Side-chain substitutions in a nanobody against an anti-anti-sigma regulatory factor

The target was an anti-anti-sigma regulatory factor from Sphingomonadales, with the sequence: MDMIILPPVIDRTTASALLSQLDQAISGKNDVVVEGRDVTRIGQAGLQLLLSAQLTAASRGVAMTVHASHAMQAAADLTGLTQTFSWVGDSHDQ

The starting nanobody, numbered sequentially rather than by an antibody scheme, was: EVQLVESGGGLVKPGGSLRLSCAASGRTFSISTMAWFRQAPGKEREFVSAITRRGSTYYADSVKGRFTISRDNAKNSLYLQMNSLRAEDTAVYYCAALGPLSFRLIPSEFAYWGQGTLVTVSS

All structures and outcomes described here were predicted by computation, and none was measured in the laboratory.

The first round changed the nanobody's leucine 105 to tyrosine, and the variant came out far behind in the prediction. Leu105, in CDR3, had rested against target Met3 and Ile5 and formed a main-chain hydrogen bond with Met3. With tyrosine, the complex could not be modelled reliably, perhaps because the larger ring did not fit so close to the target strand. The starting sequence remained the working design.

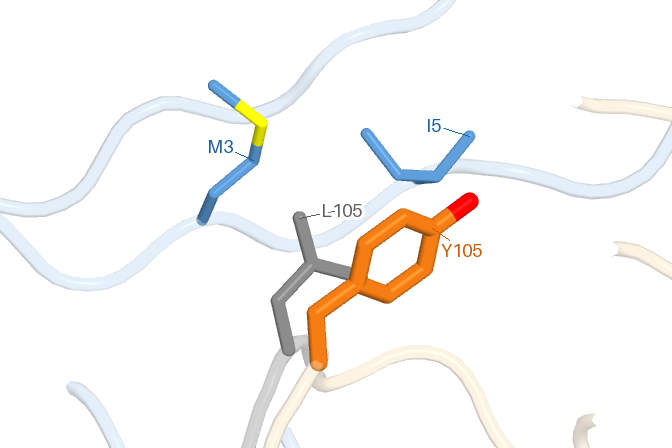
Leucine 105 to tyrosine, with the old side chain in gray, the new one in orange, and target Met3 and Ile5 in blue. The close-ups each come from a single predicted structure, whose polar contacts are dashed; the text counts only contacts that most of the models share.

In round two, tyrosine 58 to tryptophan in CDR2 left predicted binding about the same and was not kept. Tyr58 had lain against target Met3, Ile5 and Glu35, with hydrogen bonds to Glu35 and Arg37. Tryptophan gave up those bonds and Ile5 but reached target Val33 and His67, while nanobody Arg53 met target Pro8. The new packing may have offset the losses.

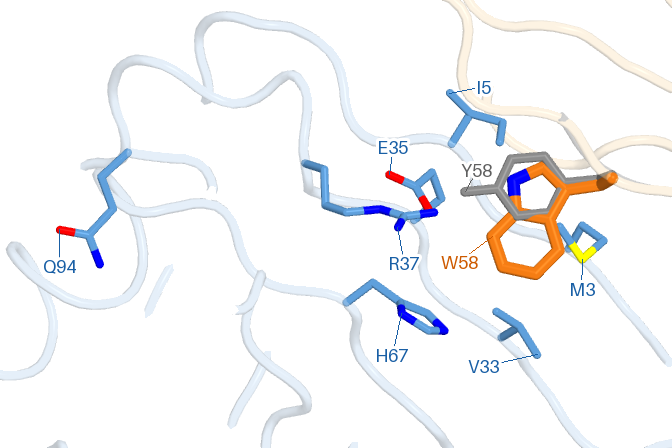
Tyrosine 58 to tryptophan, among target Met3, Ile5, Val33, Glu35, Arg37 and His67.

Round three, arginine 104 to lysine in CDR3, was predicted to bind more weakly and was discarded. Arginine had formed a salt bridge with target Asp2, packed against Ile4, Gln24 and Ala25, and hydrogen-bonded to Gln21 and Gln24. Lysine held only Ile4 and Gln21, and its loop neighbours lost backbone bonds to target Gln21 and Met3. Positive charge alone apparently could not replace the broad guanidinium group.

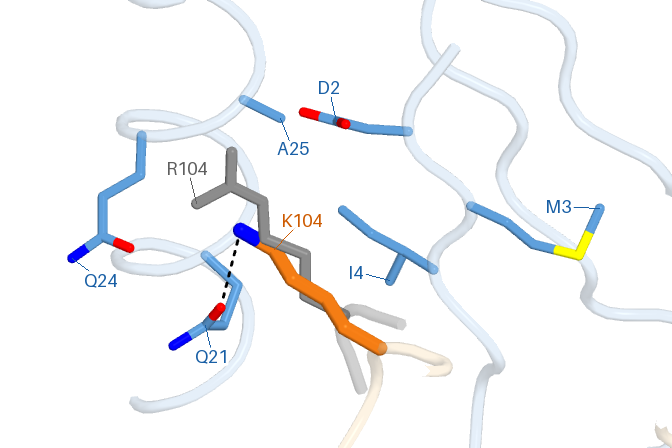
Arginine 104 to lysine, near target Asp2, Ile4, Gln21 and Gln24.

Round four combined leucine 101 to glycine with glutamate 109 to aspartate, both in CDR3, and came out level in the prediction. Neither new residue touched the target consistently, and the loop lost hydrogen bonds to target Gln21 and Gln24, although nanobody Leu98 gained contact with target Ile5. Those bonds seemed dispensable in this setting. The working design was unchanged.

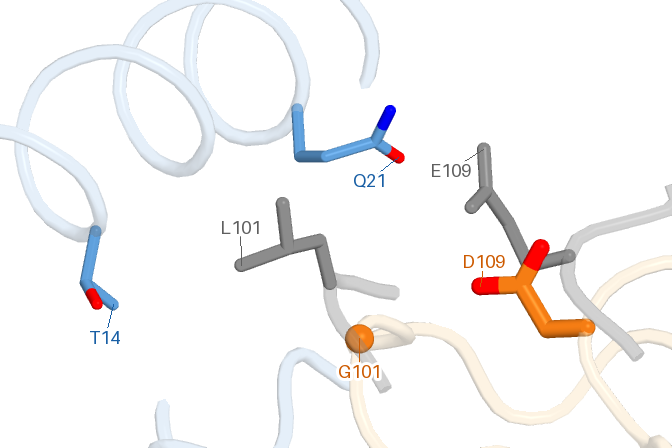
Leucine 101 to glycine and glutamate 109 to aspartate, with target Thr14 and Gln21.

Serine 56 to lysine in CDR2 and phenylalanine 103 to valine in CDR3, paired in round five, fell far behind in the prediction and were dropped. Ser56 had only grazed target Glu35 and Arg37, whereas Phe103 had sat among target Pro7, Ala17, Leu18 and Gln21, its backbone bonded to Ile5 and Gln21. No dependable binding arrangement emerged, and this round alone could not separate the two effects.

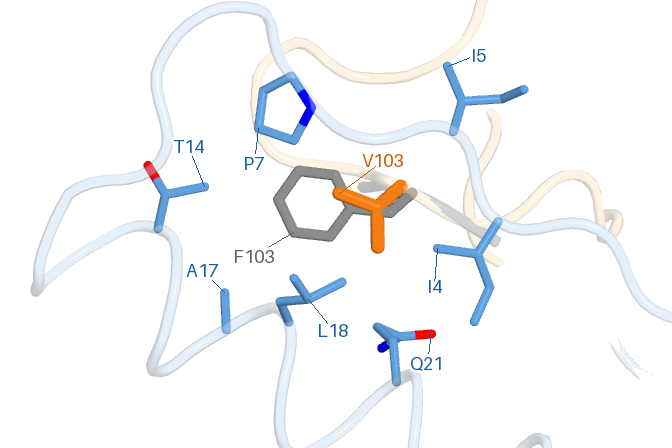
Phenylalanine 103 to valine, among target Pro7, Ala17, Leu18 and Gln21.

Round six made the substitution of phenylalanine 103 to valine alone, and predicted binding was again far weaker, with no reliable placement on the target. Valine was therefore sufficient for the loss and was rejected. Its short, branched side chain probably could not span the space between target Pro7 and the helix carrying Leu18.

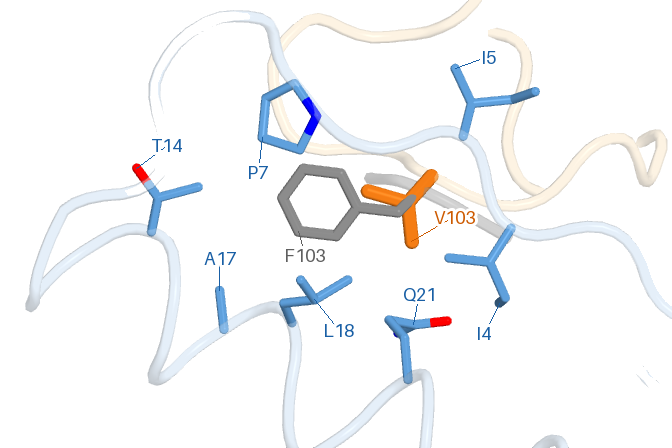
Phenylalanine 103 to valine, with target Ile5, Pro7, Leu18 and Gln21.

In round seven, arginine 54 to isoleucine in CDR2 and phenylalanine 103 to tyrosine came out ahead in the prediction, and both entered the working design. Ile54 leaned on target Asp38 as arginine had, and Tyr103 preserved the ring's packing and the backbone bonds. Keeping an aromatic ring appeared to suit this site, but the unchanged contacts did not explain the gain or assign it to either substitution.

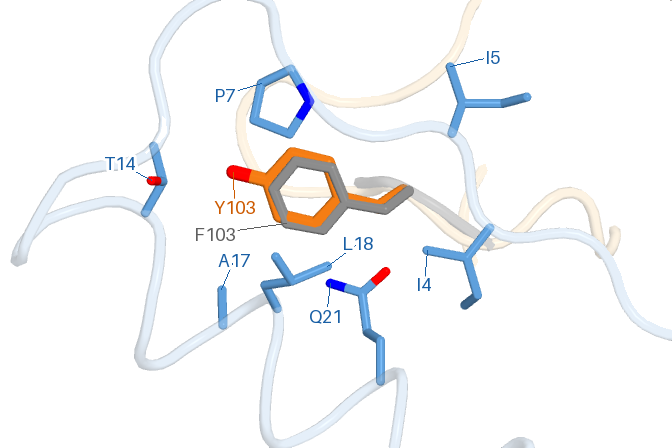
Phenylalanine 103 to tyrosine, among target Pro7, Ala17, Leu18 and Gln21.

Round eight changed serine 102 to arginine in CDR3; the variant was predicted to bind more tightly and was carried forward. Both residues merely brushed target Gln21. Elsewhere, nanobody Tyr58 gained packing against target Arg37, while Tyr103 lost its packing with target Ala17 and Gln21. The benefit may have been indirect, through loop shape or charge, since no new contact at position 102 accounted for it.

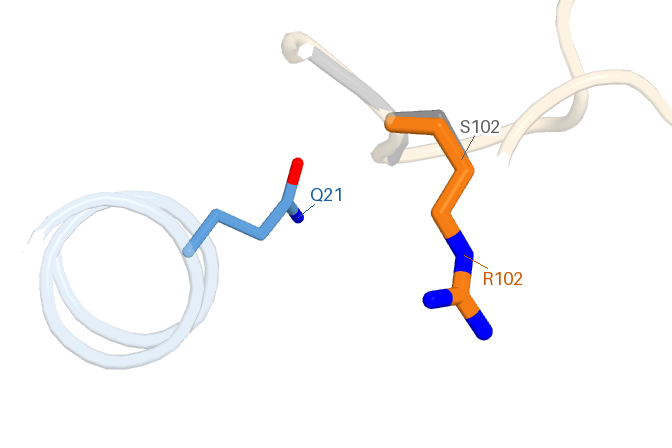
Serine 102 to arginine, beside target Gln21.

Round nine reverted isoleucine 54 to arginine and tyrosine 103 to phenylalanine, with little effect on predicted binding. Arg54 added target Pro8 to its contact with Asp38, and Phe103 exchanged target Thr14 for Ala17 and Gln21. With Arg102 in the nanobody, the two pairs seemed interchangeable, and the working design retained Ile54 and Tyr103.

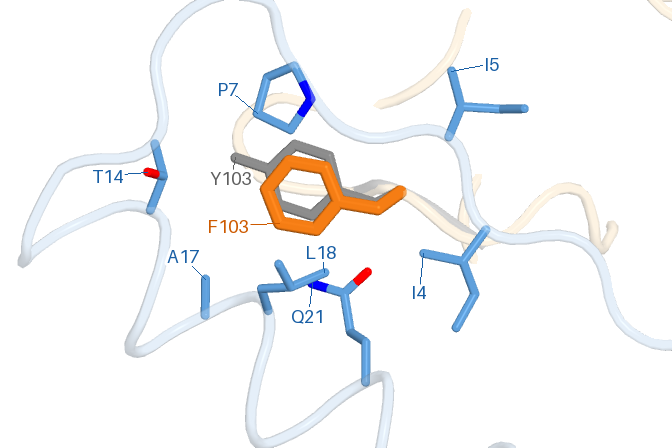
Tyrosine 103 to phenylalanine, near target Pro7, Thr14, Ala17, Leu18 and Gln21.

Tyrosine 58 to leucine and arginine 102 to serine, in round ten, drew level in the prediction and were not adopted. Leu58 kept target Met3 and Glu35 but left Ile5 and Arg37, and hydrogen bonds to target Asp38 and Gln24 disappeared elsewhere. Nanobody Phe47, Thr52 and Tyr103 picked up target Met3, Ile5 and Ala17, respectively, possibly in compensation. Ser102 stayed at the margin of the interface.

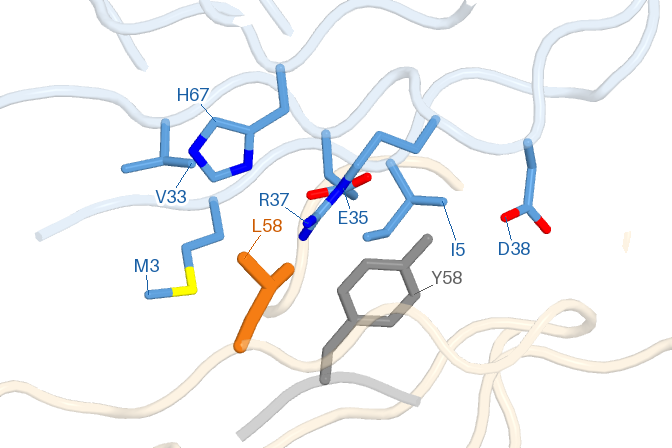
Tyrosine 58 to leucine, with target Met3, Ile5, Glu35 and Arg37.

Round eleven introduced serine 56 to histidine and arginine 104 to threonine, a pair predicted to bind far more weakly and set aside. His56 preserved a hydrogen bond to target Asp38 and added packing there and at Arg37. Thr104, however, touched only target Ile4, having lost the Asp2 salt bridge and the helix contacts. The shortened residue 104 was the likelier cause, though it was not tested alone.

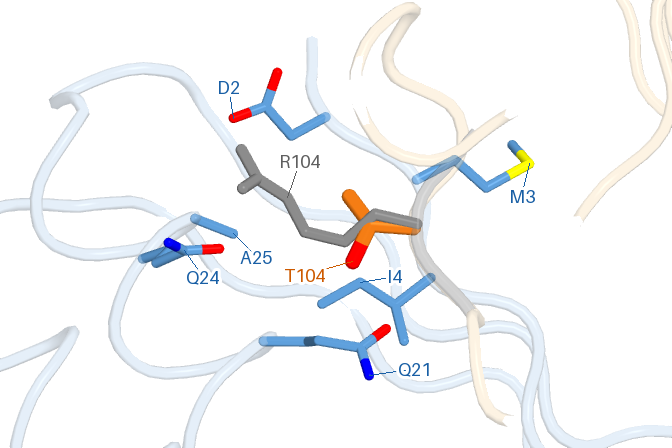
Arginine 104 to threonine, near target Asp2, Ile4, Gln21, Gln24 and Ala25.

In round twelve, arginine 102 to tyrosine with tyrosine 103 to methionine came out far behind in the prediction, and neither was kept. Tyr102 found no lasting partner, while Met103 packed widely, against target Ile4, Ile5, Pro7, Ala17, Leu18 and Gln21. Nanobody Ser56 and Leu101 lost hydrogen bonds as Tyr58 and Glu109 gained them. A flexible chain may have replaced the rigid ring poorly, but removing Arg102 could equally have been responsible.

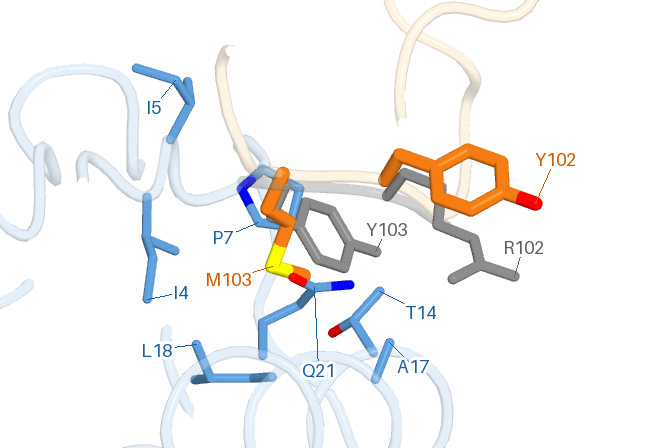
Tyrosine 103 to methionine and arginine 102 to tyrosine, with target Ile5, Pro7, Leu18 and Gln21.

Arginine 102 to asparagine, the only substitution in round thirteen, greatly weakened predicted binding, so arginine stayed. Asparagine likewise made only glancing contact with target Gln21. Nanobody Tyr58 lost its packing with target Arg37, and Tyr103 regained target Ala17 and Gln21. These modest shifts did not explain so large a decline.

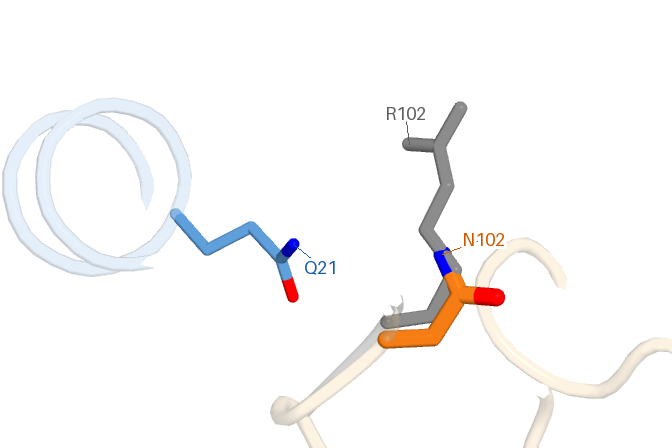
Arginine 102 to asparagine, beside target Gln21.

Round fourteen paired leucine 101 to valine with arginine 104 to asparagine; the variant trailed far behind in the prediction and was discarded. Val101 kept its backbone bond to target Gln21 but lost Thr13. Asn104 still touched target Asp2 and Ile4, yet offered a neutral hydrogen bond in place of the salt bridge and no longer reached the helix. This again suggested a need for arginine, although valine may have contributed.

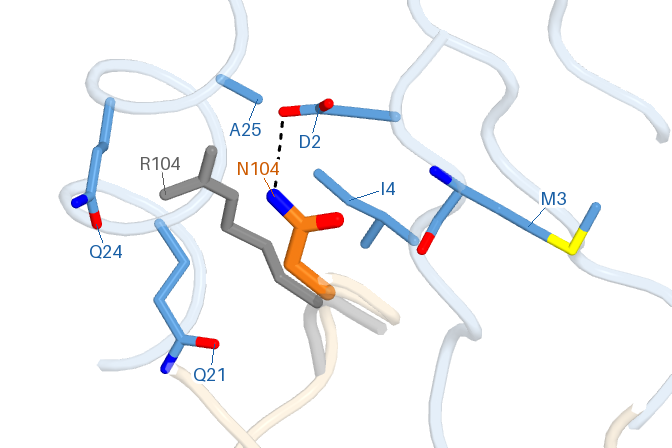
Arginine 104 to asparagine, near target Asp2, Ile4, Gln21 and Gln24.

Round fifteen changed threonine 52 to glycine and tyrosine 58 to valine, both in CDR2, and the variant was predicted to bind more tightly, becoming the working design. Gly52 gave up a hydrogen bond to target Asp38, and Val58 retained only target Met3 and Glu35. In return, nanobody Thr33, Phe47 and Arg53 settled against target Ile5, Met3 and Pro8, respectively. Together, the smaller residues may have let the surrounding surface approach more closely.

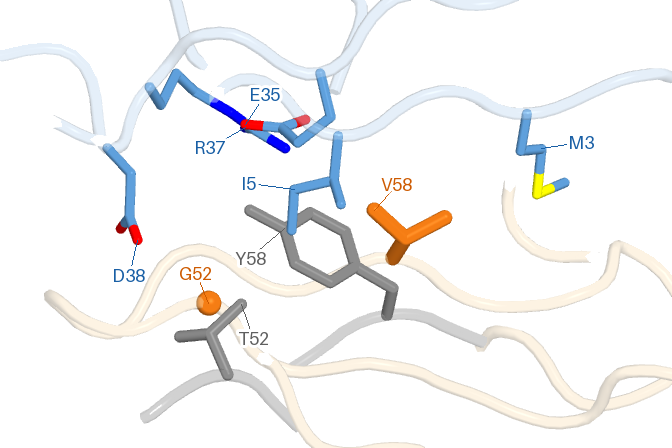
Tyrosine 58 to valine and threonine 52 to glycine, with target Met3, Ile5, Glu35 and Asp38.

In round sixteen, glycine 52 to serine and glutamate 109 to serine made no appreciable difference to the prediction and were not retained. Ser52 hydrogen-bonded to target Asp38, but nanobody Thr33 lost target Ile5, and Arg53 lost target Pro8 and its backbone bond to Asp38. The exchange seemed roughly even. Position 109, already peripheral, had no stable contact as serine.

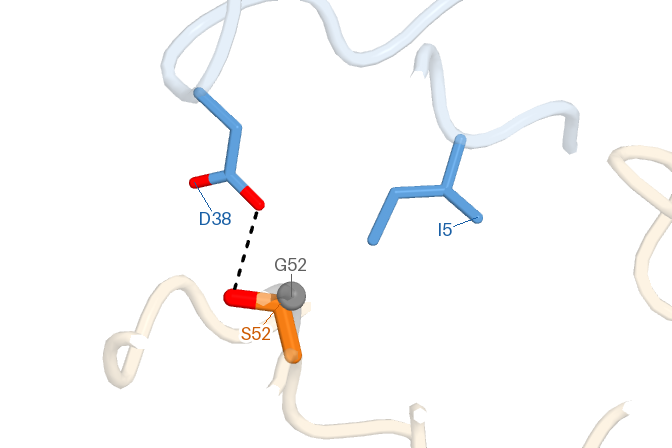
Glycine 52 to serine, with target Ile5 and Asp38.

Isoleucine 54 to arginine, in round seventeen, was predicted to bind about as tightly as the working design, which kept isoleucine. Arginine preserved the contacts with target Pro8 and Asp38, reached Thr40 and added a hydrogen bond to the Asp38 backbone. The cost of ordering and desolvating a long, charged side chain may have cancelled these gains.

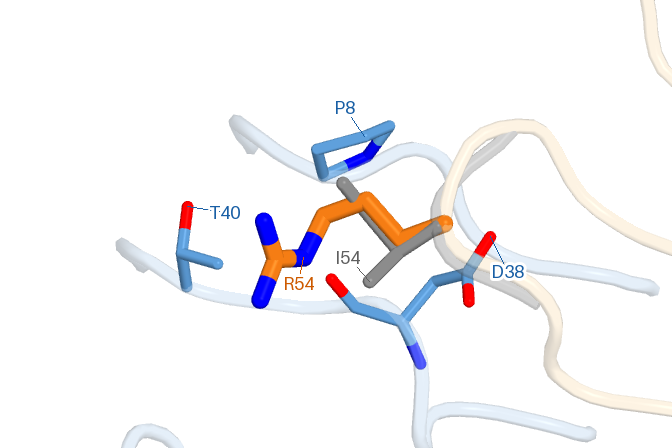
Isoleucine 54 to arginine, near target Pro8, Asp38 and Thr40.

Round eighteen combined threonine 33 to asparagine in CDR1 with isoleucine 54 to methionine and came out even in the prediction. Asn33 lay against target Ile5 as threonine had, and Met54 reproduced the contacts with target Pro8 and Asp38. The bond to Asp38 used the nanobody backbone, which may explain the tolerance at position 54. Neither substitution was carried forward.

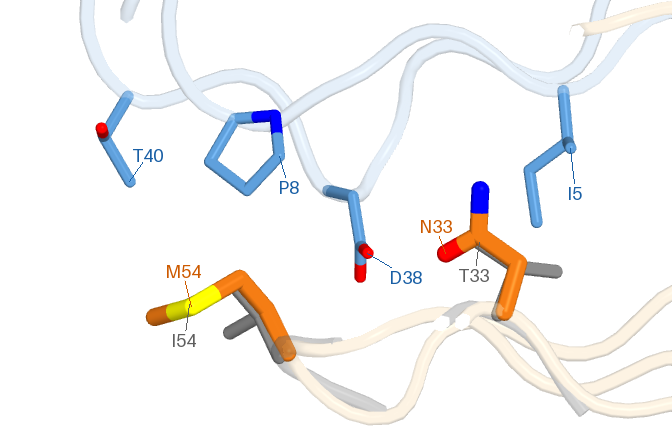
Isoleucine 54 to methionine and threonine 33 to asparagine, with target Ile5, Pro8 and Asp38.

In round nineteen, arginine 102 to proline fell far behind in the prediction and was rejected. Arginine had scarcely met target Gln21, yet with proline no trustworthy complex was obtained. Proline restricts the backbone and lacks an amide hydrogen, so it may have distorted the loop presenting nanobody residues 103 to 105.

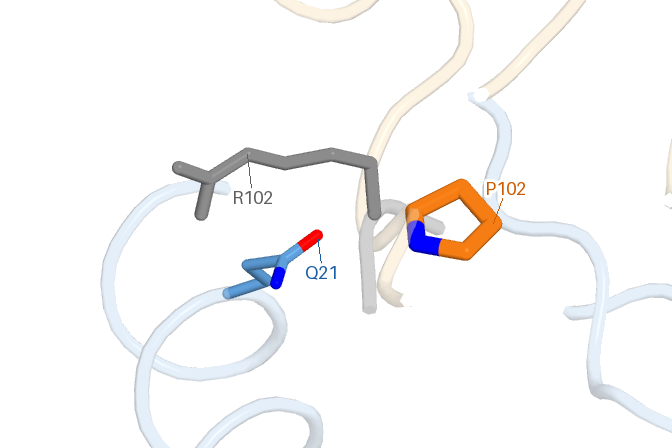
Arginine 102 to proline, superimposed on the earlier design's pose, beside target Gln21.

The best design overall was the one from round fifteen: EVQLVESGGGLVKPGGSLRLSCAASGRTFSISTMAWFRQAPGKEREFVSAIGRIGSTVYADSVKGRFTISRDNAKNSLYLQMNSLRAEDTAVYYCAALGPLRYRLIPSEFAYWGQGTLVTVSS

It carried threonine 52 to glycine, arginine 54 to isoleucine, tyrosine 58 to valine, serine 102 to arginine and phenylalanine 103 to tyrosine. It came out far ahead of the starting nanobody in the prediction, with a confidently modelled interface.

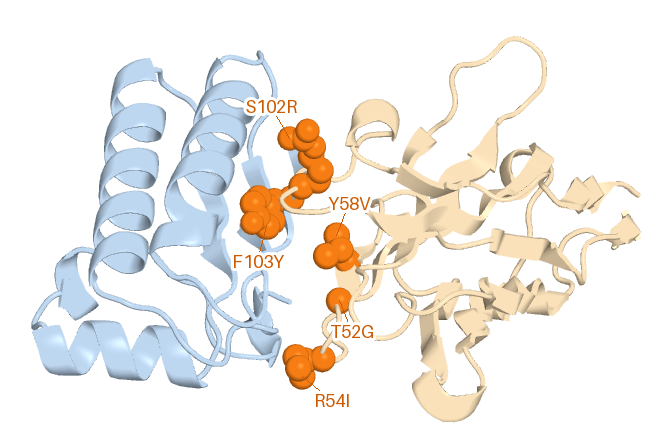
The whole final complex, with the target in pale blue, the nanobody in pale orange and side chains differing from the start as orange spheres.

Taken together, the predictions favored a binder anchored by CDR3 residues 103 to 105, whose backbone paired with the target strand at Met3 and Ile5. They favored phenylalanine or tyrosine at 103, between target Pro7 and the helix; arginine at 104, spanning from target Asp2 to Gln24 and Ala25; and leucine over tyrosine at 105. Arginine was also preferred at 102, for reasons the contacts left unclear. In CDR2, which held target Asp38 largely through backbone hydrogen bonds, they favored glycine at 52 together with valine at 58, while position 54 accepted isoleucine, arginine or methionine.

The substitutions to avoid, according to the predictions, were valine at 103, lysine at 104, tyrosine at 105, and asparagine or proline at 102. Threonine or asparagine at 104 and methionine at 103 also fared badly, though only in combinations. Extra contacts did not by themselves tighten predicted binding, and the favored designs all preserved the aromatic, arginine and leucine core of CDR3.